The starting design is a 93-residue helical minibinder directed at the head decoration protein from the Rhizobium/Agrobacterium group.

Target sequence: MNRVAAAFILSTARSDRSYSTVTLKESETEYVSGEVVVAEYEEAVSASGDFDTPTGLWVAATSVPAADFEGYAKVKAAFLVRPTLATDGDINELVVDQDAEVRTSDTTLSALSAPAKALIVAAVEAAGIKLR

Starting design: SEEFYRAQREQTLADLAGIESTADRIELLENSYETNAGDLEVLEEKYAEYLAKGNEKKAAKTKSMVEMTKIGMEVIEEVIEELEAQLERELNN

A model of the two together, with the target as the first chain:
Amino acid sequence: MNRVAAAFILSTARSDRSYSTVTLKESETEYVSGEVVVAEYEEAVSASGDFDTPTGLWVAATSVPAADFEGYAKVKAAFLVRPTLATDGDINELVVDQDAEVRTSDTTLSALSAPAKALIVAAVEAAGIKLR
Amino acid sequence: SEEFYRAQREQTLADLAGIESTADRIELLENSYETNAGDLEVLEEKYAEYLAKGNEKKAAKTKSMVEMTKIGMEVIEEVIEELEAQLERELNN
């Protein structure tokens, strides 16, 4: 594949410390390079609106309602490196989750509502990602 | 607040940086406005629910998210108006 994947990455930490492997949840739509992905939580057990139990899967941030983010025990977010088709099941893929410089116009950050974006920005900045 | 408004405007303009076409910039922001409007509706319902149940902590946090969403929509509207004026100038050139 001769596409310019990962155009959103401006710089990374030494070695591979900026990257992690996550499991993306099966989806009918393609995950794009620069997709904002978040750790999924199981639906709240009670009407408290608290989300305490991670599923172990990651999903597009655009698939999570902003109201649900408010209840997450911890918002964990990253940027997907390569375009990914997970149509036949969950798939392991590389993400940028820390100590990097990222160009926001090449990500799906703009597709998030203001409160979801604010929470995602706070999470990635706390992990040492600089947004340009 | 004015600080949040300014930060939202800076972020909104940054989101457009990789897009050359004025019309494409407007389309992206129109989609962003719709996303915020949908979330606002859900957040307002959740706010009313938490308020009725006496859940002060969740109500306050949800109210903050409602305010953020409204500010984001105001910023988007302002930038769209600016881009529409720019597009009109380009078409009249």
């Amino acid at each position: 594949m001769n596409r310019v994947a990962a155009a959103f990455i401006l710089s990374t930490a030494r070695s591979d410390r900026s990257y992690s492997t996550v499991t993306l949840k099966e989806s009918e739509t393609e995950y794009v390079s620069g997709e904002v992905v978040v750790a999924e939580y199981e639906e709240a057990v009670s009407a408290s609106g608290d989300f305490d139990t991670p599923t172990g899967l990651w999903v597009a941030a655009t698939s999570v309602p902003a109201a649900d983010f408010e209840g997450y025990a911890k918002v964990k977010a990253a940027f997907l490196v390569r375009p990914t088709l997970a149509t036949d099941g969950d798939i392991n893929e590389l993400v940028v989750d820390q100590d990097a410089e990222v160009r926001t116009s090449d990500t799906t950050l703009s597709a998030l509502s203001a409160p979801a974006k604010a929470l995602i920005v706070a999470a990635v900045e706390a992990a040492g990602i600089k947004l340009r | 607040s004015e600080e949040f408004y300014r930060a939202q405007r800076e972020q909104t303009l940054a989101d457009l940086a990789g897009i050359e076409s004025t019309a494409d910039r407007i389309e992206l922001l129109e989609n962003s406005y719709e996303t915020n409007a949908g979330d606002l509706e859900v957040l307002e319902e959740k706010y009313a629910e938490y308020l009725a149940k006496g859940n002060e902590k969740k109500a306050a946090k949800t109210k903050s998210m409602v305010e953020m969403t409204k500010i984001g929509m105001e910023v988007i509207e302002e930038v769209i108006e600016e881009l529409e004026a720019q597009l009109e100038r380009e078409l009249n050139n």

All structures and outcomes here are computed predictions, and none has been measured in a laboratory.

Three binder helices meet the target. On helix 1, Gln11 rests against target Lys117, while Asp15 forms a salt bridge with that lysine and touches target Ser110. On helix 2, Thr35, Asn36 and Asp39 gather around target Ser113, and Leu43 and Lys46 lie against target Ala67. Helix 3 covers target Pro115 with Met65, Met68 and Thr69, while its Lys58 and Lys61 reach target Asp50 and Glu70, respectively. Each trial is compared with the working design, the best sequence so far, and a change is carried forward only if it improves on that design.

## Trial 1: N36S

N36S is predicted to impair binding severely. Binder Asn36 sits against target Ser113 and hydrogen-bonds to the backbone of target Ala114. With serine, the binder cannot be placed reliably on the target. The shorter side chain probably cannot reach that backbone.

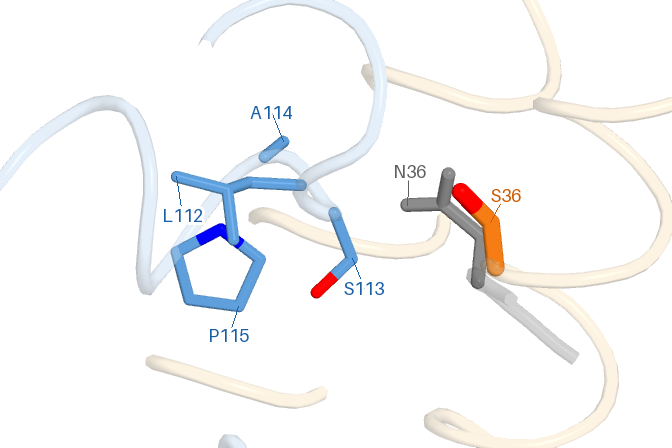
N36S, with the old side chain in gray, the new one in orange, and target Leu112, Ser113, Ala114 and Pro115 in blue. Each close-up shows one of several predicted models, with close polar atoms joined by dashes; only those that persist from model to model count as bonds in the text.

## Trial 2: L43P

L43P, in helix 2, is predicted to be highly damaging. The leucine contacts target Ala67, whereas the proline variant has no dependable bound arrangement. Proline lacks the backbone amide hydrogen that a helix relies on, so it may distort this part of the binding surface.

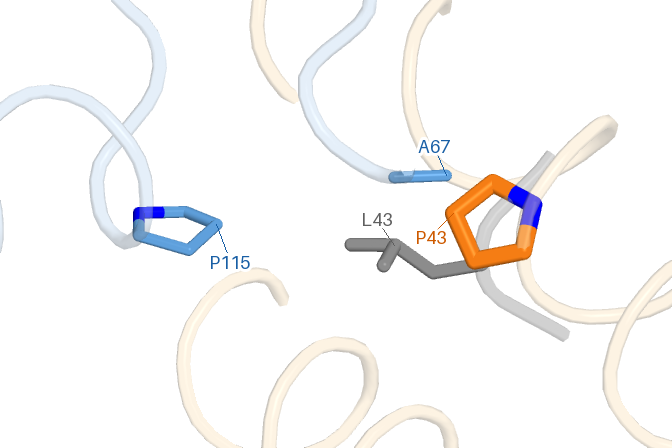
L43P beside target Ala67 and Pro115.

## Trial 3: G72I

In helix 3, G72I is predicted to impair binding greatly. Binder Gly72 only grazes target Ala114, and with isoleucine the complex becomes uncertain. A plausible reading is that glycine allows a close approach that a branched side chain obstructs.

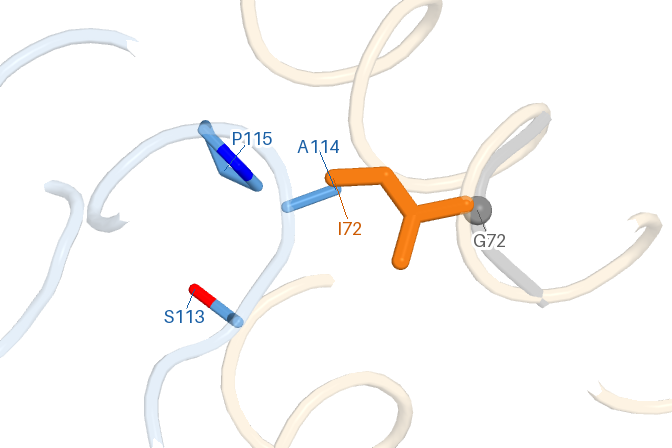
G72I laid onto the working design's pose, near target Ser113, Ala114 and Pro115.

## Trial 4: L43W

L43W is predicted to be damaging, though less so than proline. Tryptophan extends the leucine's contact with target Ala67 to Ala66 and Glu70, and binder Ala14 and Gly18 gain backbone hydrogen bonds to target Thr104 and Ser105. However, binder Lys58 loses its salt bridge to target Asp50, and binder Met65 leaves target Ala66. The bulky ring may shift the binder at a cost that outweighs the added contact.

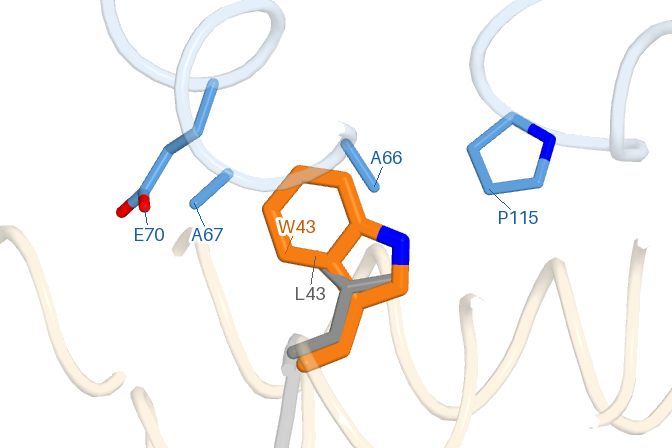
L43W with target Ala66, Ala67, Glu70 and Pro115.

## Trial 5: Q11V

Q11V is predicted to impair binding sharply. Binder Gln11 lies against target Lys117, and the valine variant finds no convincing position on the target. Valine is shorter, nonpolar and less suited to a helix, any of which could contribute.

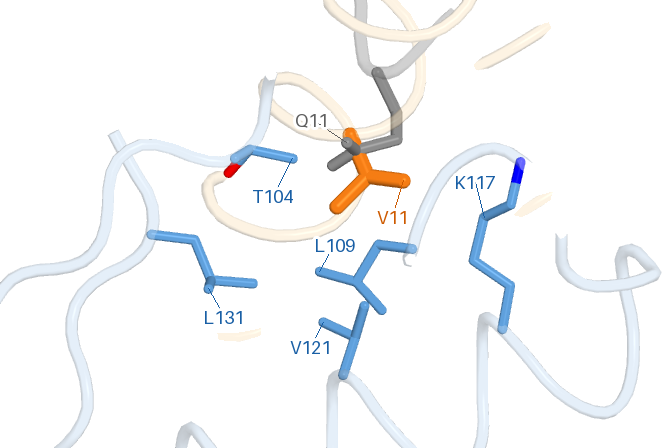
Q11V among target Thr104, Leu109, Lys117, Val121 and Leu131.

## Trial 6: M65E

M65E is predicted to be severely damaging. Binder Met65 spans target Ala66, Glu70 and Pro115, but glutamate yields no reliable complex. A negative charge is probably unwelcome against nonpolar surface and next to the target's own glutamate.

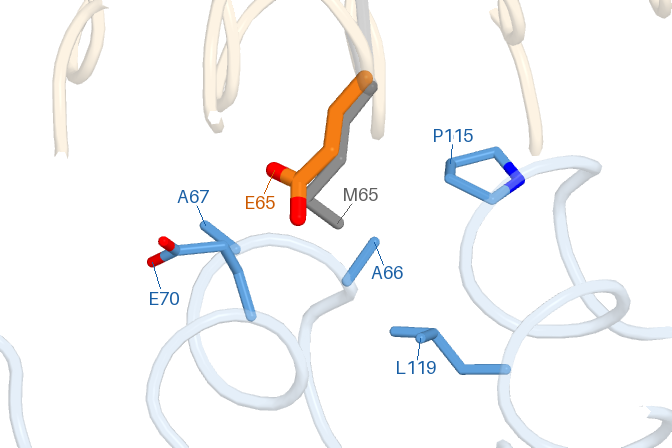
M65E laid onto the working design's pose, with target Ala66, Glu70, Pro115 and Leu119.

## Trial 7: V42W

On helix 2, V42W is predicted to impair binding heavily. The valine makes only glancing contact with target Ala67, and with tryptophan the binder's placement is unresolved. There may be too little room for so large a ring.

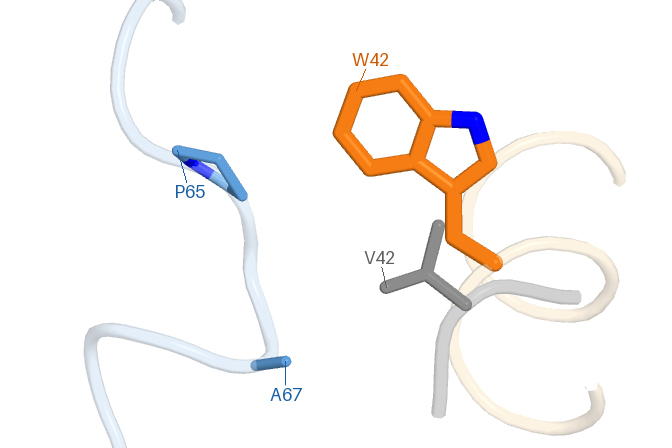
V42W near target Pro65 and Ala67.

## Trial 8: N36F

N36F is predicted to be very damaging. Phenylalanine cannot reproduce the asparagine's side-chain hydrogen bond to the backbone of target Ala114, and no trustworthy complex emerges. Added nonpolar bulk beside target Ser113 appears to be no substitute for that bond.

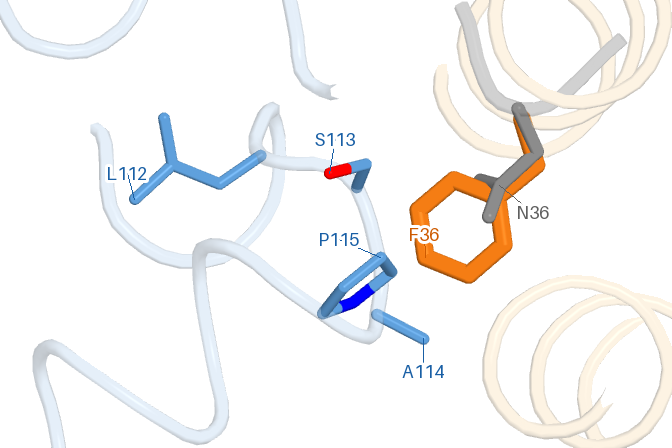
N36F with target Leu112, Ser113, Ala114 and Pro115.

## Trial 9: N36D

N36D is also predicted to impair binding severely, leaving the bound arrangement in doubt. Aspartate has nearly the shape of asparagine but replaces its hydrogen-bond donor with a charged oxygen. Together with serine and phenylalanine, this suggests that the backbone of target Ala114 needs a donor held at the proper distance.

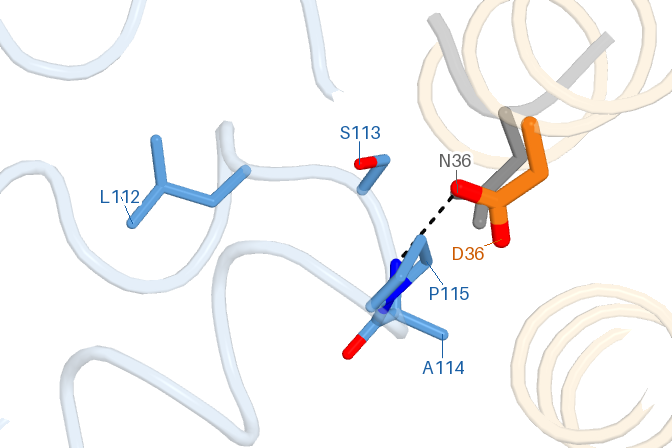
N36D beside target Leu112, Ser113, Ala114 and Pro115.

## Trial 10: T35F

T35F is predicted to be strongly damaging, so the starting sequence remains the working design. Binder Thr35 touches target Ser113, while the phenylalanine variant cannot be positioned with confidence. The ring may crowd the target loop that binder Asn36 and Asp39 also engage.

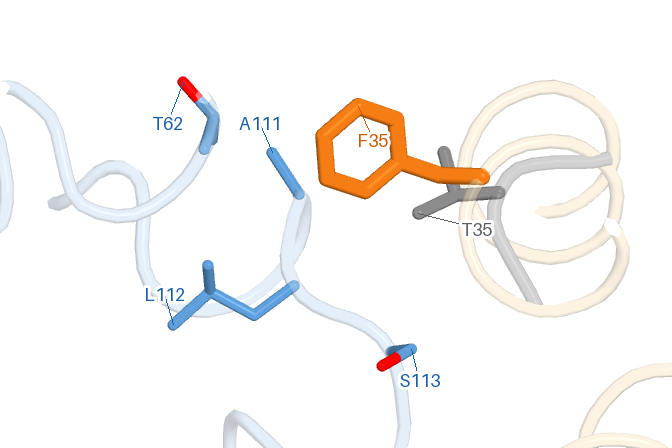
T35F laid onto the working design's pose, near target Thr62, Ala111, Leu112 and Ser113.

## Trial 11: M65F

M65F is predicted to improve binding and enters the working design. Phenylalanine keeps the methionine's contacts with target Glu70 and Pro115 and exchanges Ala66 for Leu119. Elsewhere, binder Gly18 gains a backbone hydrogen bond to target Ser105, binder Thr62 hydrogen-bonds to target Glu70, and binder Lys58 meets target Gly49, although binder Thr69 leaves target Pro115. An aromatic ring probably suits the nonpolar proline and leucine, which would also explain why glutamate fares so poorly here.

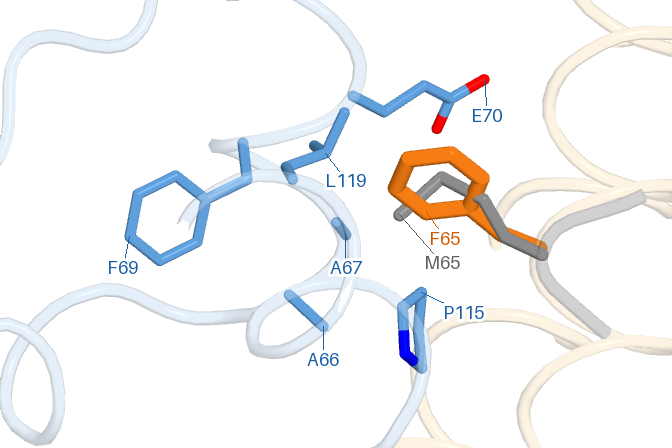
M65F among target Ala66, Phe69, Glu70, Pro115 and Leu119.

## Trial 12: A14L

A14L, on helix 1, is predicted to be advantageous and is carried forward with M65F. In the working design, binder Ala14 makes a backbone hydrogen bond to target Thr104. Leucine instead nestles against target Thr104, Leu131 and Arg132. Binder Gln8 also gains contact with target Ala114, while binder Lys58 no longer packs against target Gly49. The longer hydrophobic side chain likely covers surface on the target strand that alanine cannot reach.

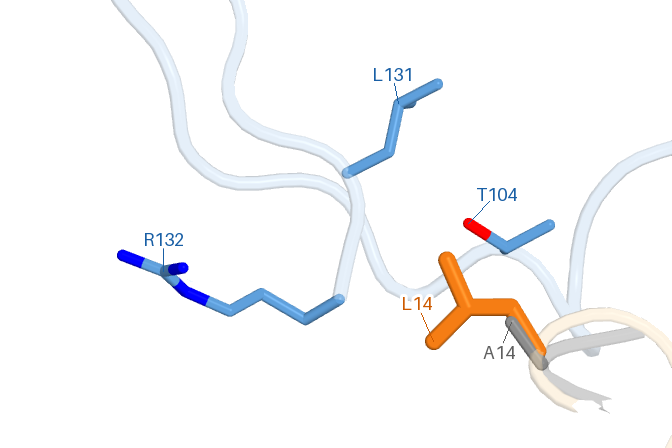
A14L with target Thr104, Leu131 and Arg132.

## Trial 13: G18L

G18L is predicted to impair binding greatly. Gly18, in the binder loop after helix 1, makes a backbone hydrogen bond to target Ser105. Leucine trades this for packing against target Arg103 and Ser105, and binder Leu14 loses touch with target Thr104. The hydrophobic side chain may push the loop away from its favored position on this polar surface.

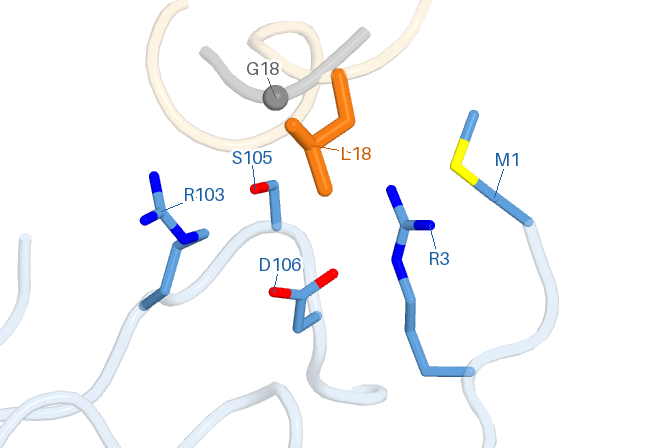
G18L near target Arg103, Ser105 and Asp106.

## Trial 14: A60K

A60K is predicted to be tolerated, with no real gain, and is not kept. Neither alanine nor lysine at this helix 3 position makes lasting contact with the target, so the added charge probably faces solvent.

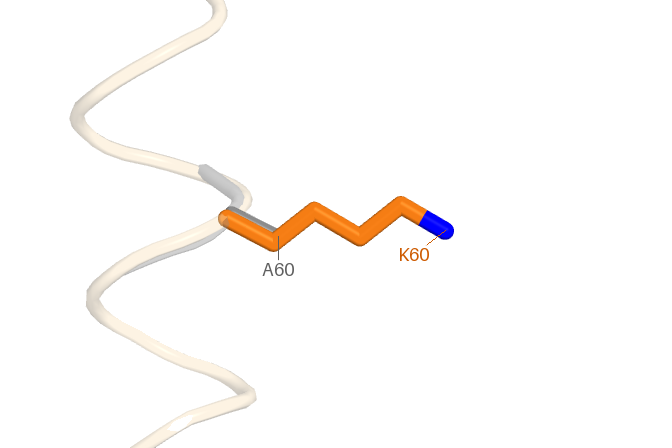
A60K, with no target residue close enough to be drawn.

## Trial 15: L43Y

L43Y is predicted to improve binding and joins M65F and A14L in the working design. Where leucine touches target Ala67, tyrosine lies against Ala66 and Glu70. Binder Val42 now settles onto target Ala66 and Ala67, and binder Thr69 returns to target Pro115, while binder Phe65 gives up a contact with target Phe69. Tyrosine may offer a broad face with a polar tip suited to the nearby glutamate, without tryptophan's bulk. The comparison is imperfect, because tryptophan is tested in a sequence lacking M65F and A14L.

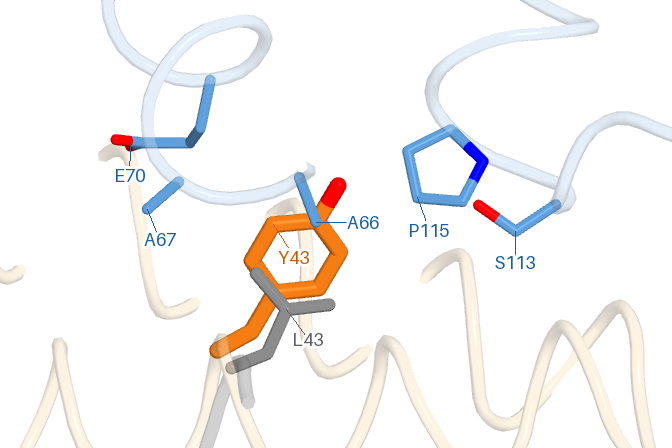
L43Y with target Ala66, Ala67, Glu70, Ser113 and Pro115.

## Trial 16: Q8M

Q8M is predicted to leave binding essentially unchanged, and glutamine stays. Both side chains rest on target Ala114 from helix 1, suggesting that this contact depends little on polarity.

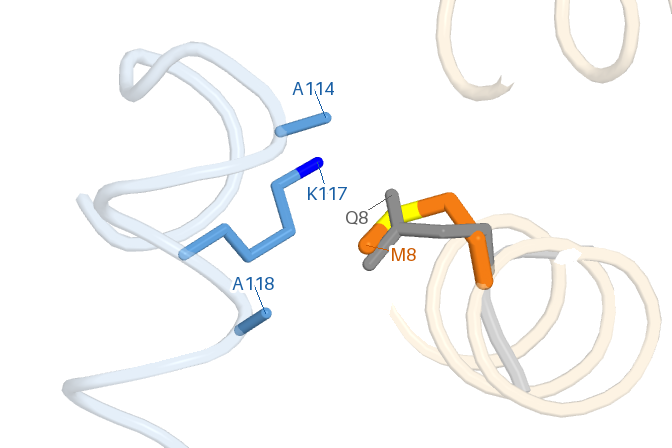
Q8M beside target Ala114, Lys117 and Ala118.

## Trial 17: K46H

K46H is predicted to be neutral and is not adopted. Binder Lys46 contacts target Ala67 and Glu70, with a hydrogen bond to the backbone of the former and a salt bridge to the latter. Histidine still touches Ala67 and hydrogen-bonds to Glu70, but that glutamate loses its packing with binder Lys61 and its backbone hydrogen bond from binder Thr62. The contacts do not fully explain why these losses cost so little.

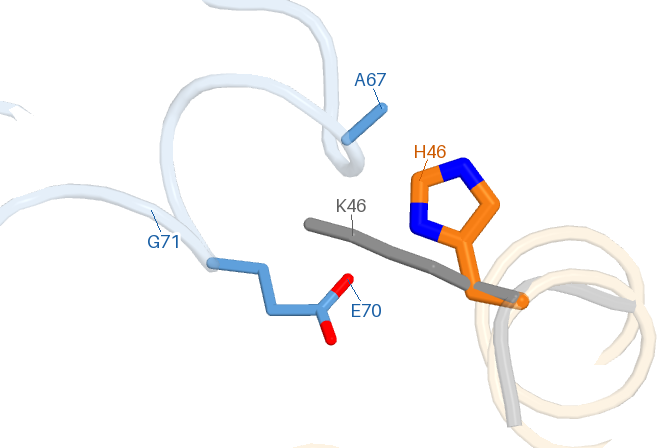
K46H with target Ala67, Glu70 and Gly71.

## Trial 18: G18N

G18N is predicted to be tolerated but does not displace the working design. Asparagine preserves the backbone hydrogen bond to target Ser105 and adds a hydrogen bond to target Asp106. The loop thus appears to accept a polar side chain, though the extra bond brings no evident benefit.

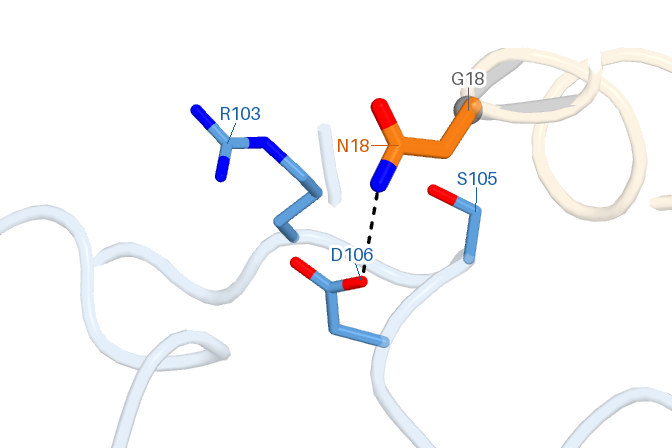
G18N near target Arg103, Ser105 and Asp106.

## Trial 19: G18S

G18S is predicted to make little difference, so glycine is retained. Serine keeps the backbone hydrogen bond to target Ser105 and also bonds to it through its side chain, while binder Leu14 loses contact with target Leu131. Across leucine, asparagine and serine, the outcome seems to follow whether the backbone bond survives.

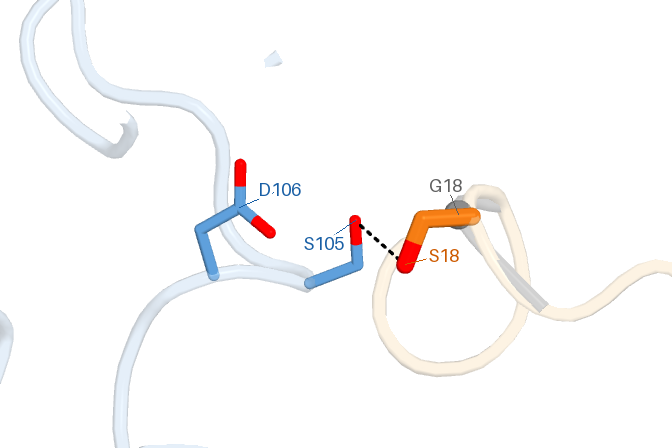
G18S beside target Ser105 and Asp106.

## The resulting design

The best design overall is A14L+L43Y+M65F. It is predicted to bind far better than the starting design, with a confidently modelled interface.

Final sequence: SEEFYRAQREQTLLDLAGIESTADRIELLENSYETNAGDLEVYEEKYAEYLAKGNEKKAAKTKSFVEMTKIGMEVIEEVIEELEAQLERELNN

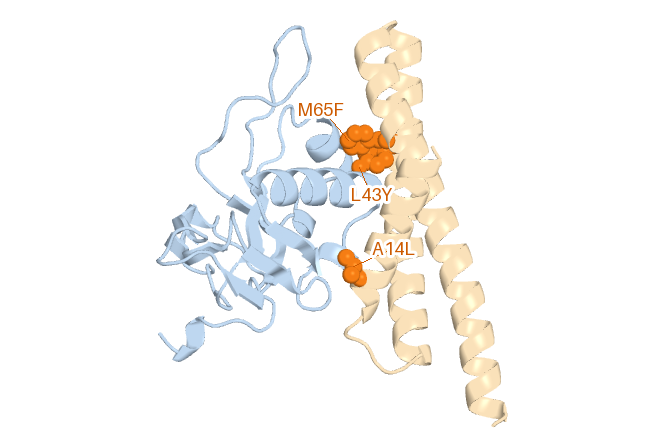
The whole final complex, with the target in pale blue, the binder in pale orange and the side chains of A14L+L43Y+M65F as orange spheres.

The predictions favor a binder that combines precise polar contacts with well-fitted hydrophobic ones. Around target Ser113 and Ala114, they favor an amide at binder position 36, a compact threonine at 35 and glycine at 72, with binder Gln11 nearby against target Lys117. Binder Asp15, Asp39 and Lys58 also make polar contacts in both the starting and final designs, though no trial tests them.

Larger side chains are favored at three binder positions: leucine at 14 against target Thr104, Leu131 and Arg132, tyrosine at 43 against target Ala66 and Glu70, and phenylalanine at 65 against target Pro115 and Leu119. Position 18 suits glycine or a small polar residue that preserves the backbone bond to target Ser105, while positions 8, 46 and 60 accept the alternatives tried. The predictions argue against bulky nonpolar additions at 18, 35, 42 and 72, proline or tryptophan at 43, valine at 11, a negative charge at 65, and even a close substitute for Asn36.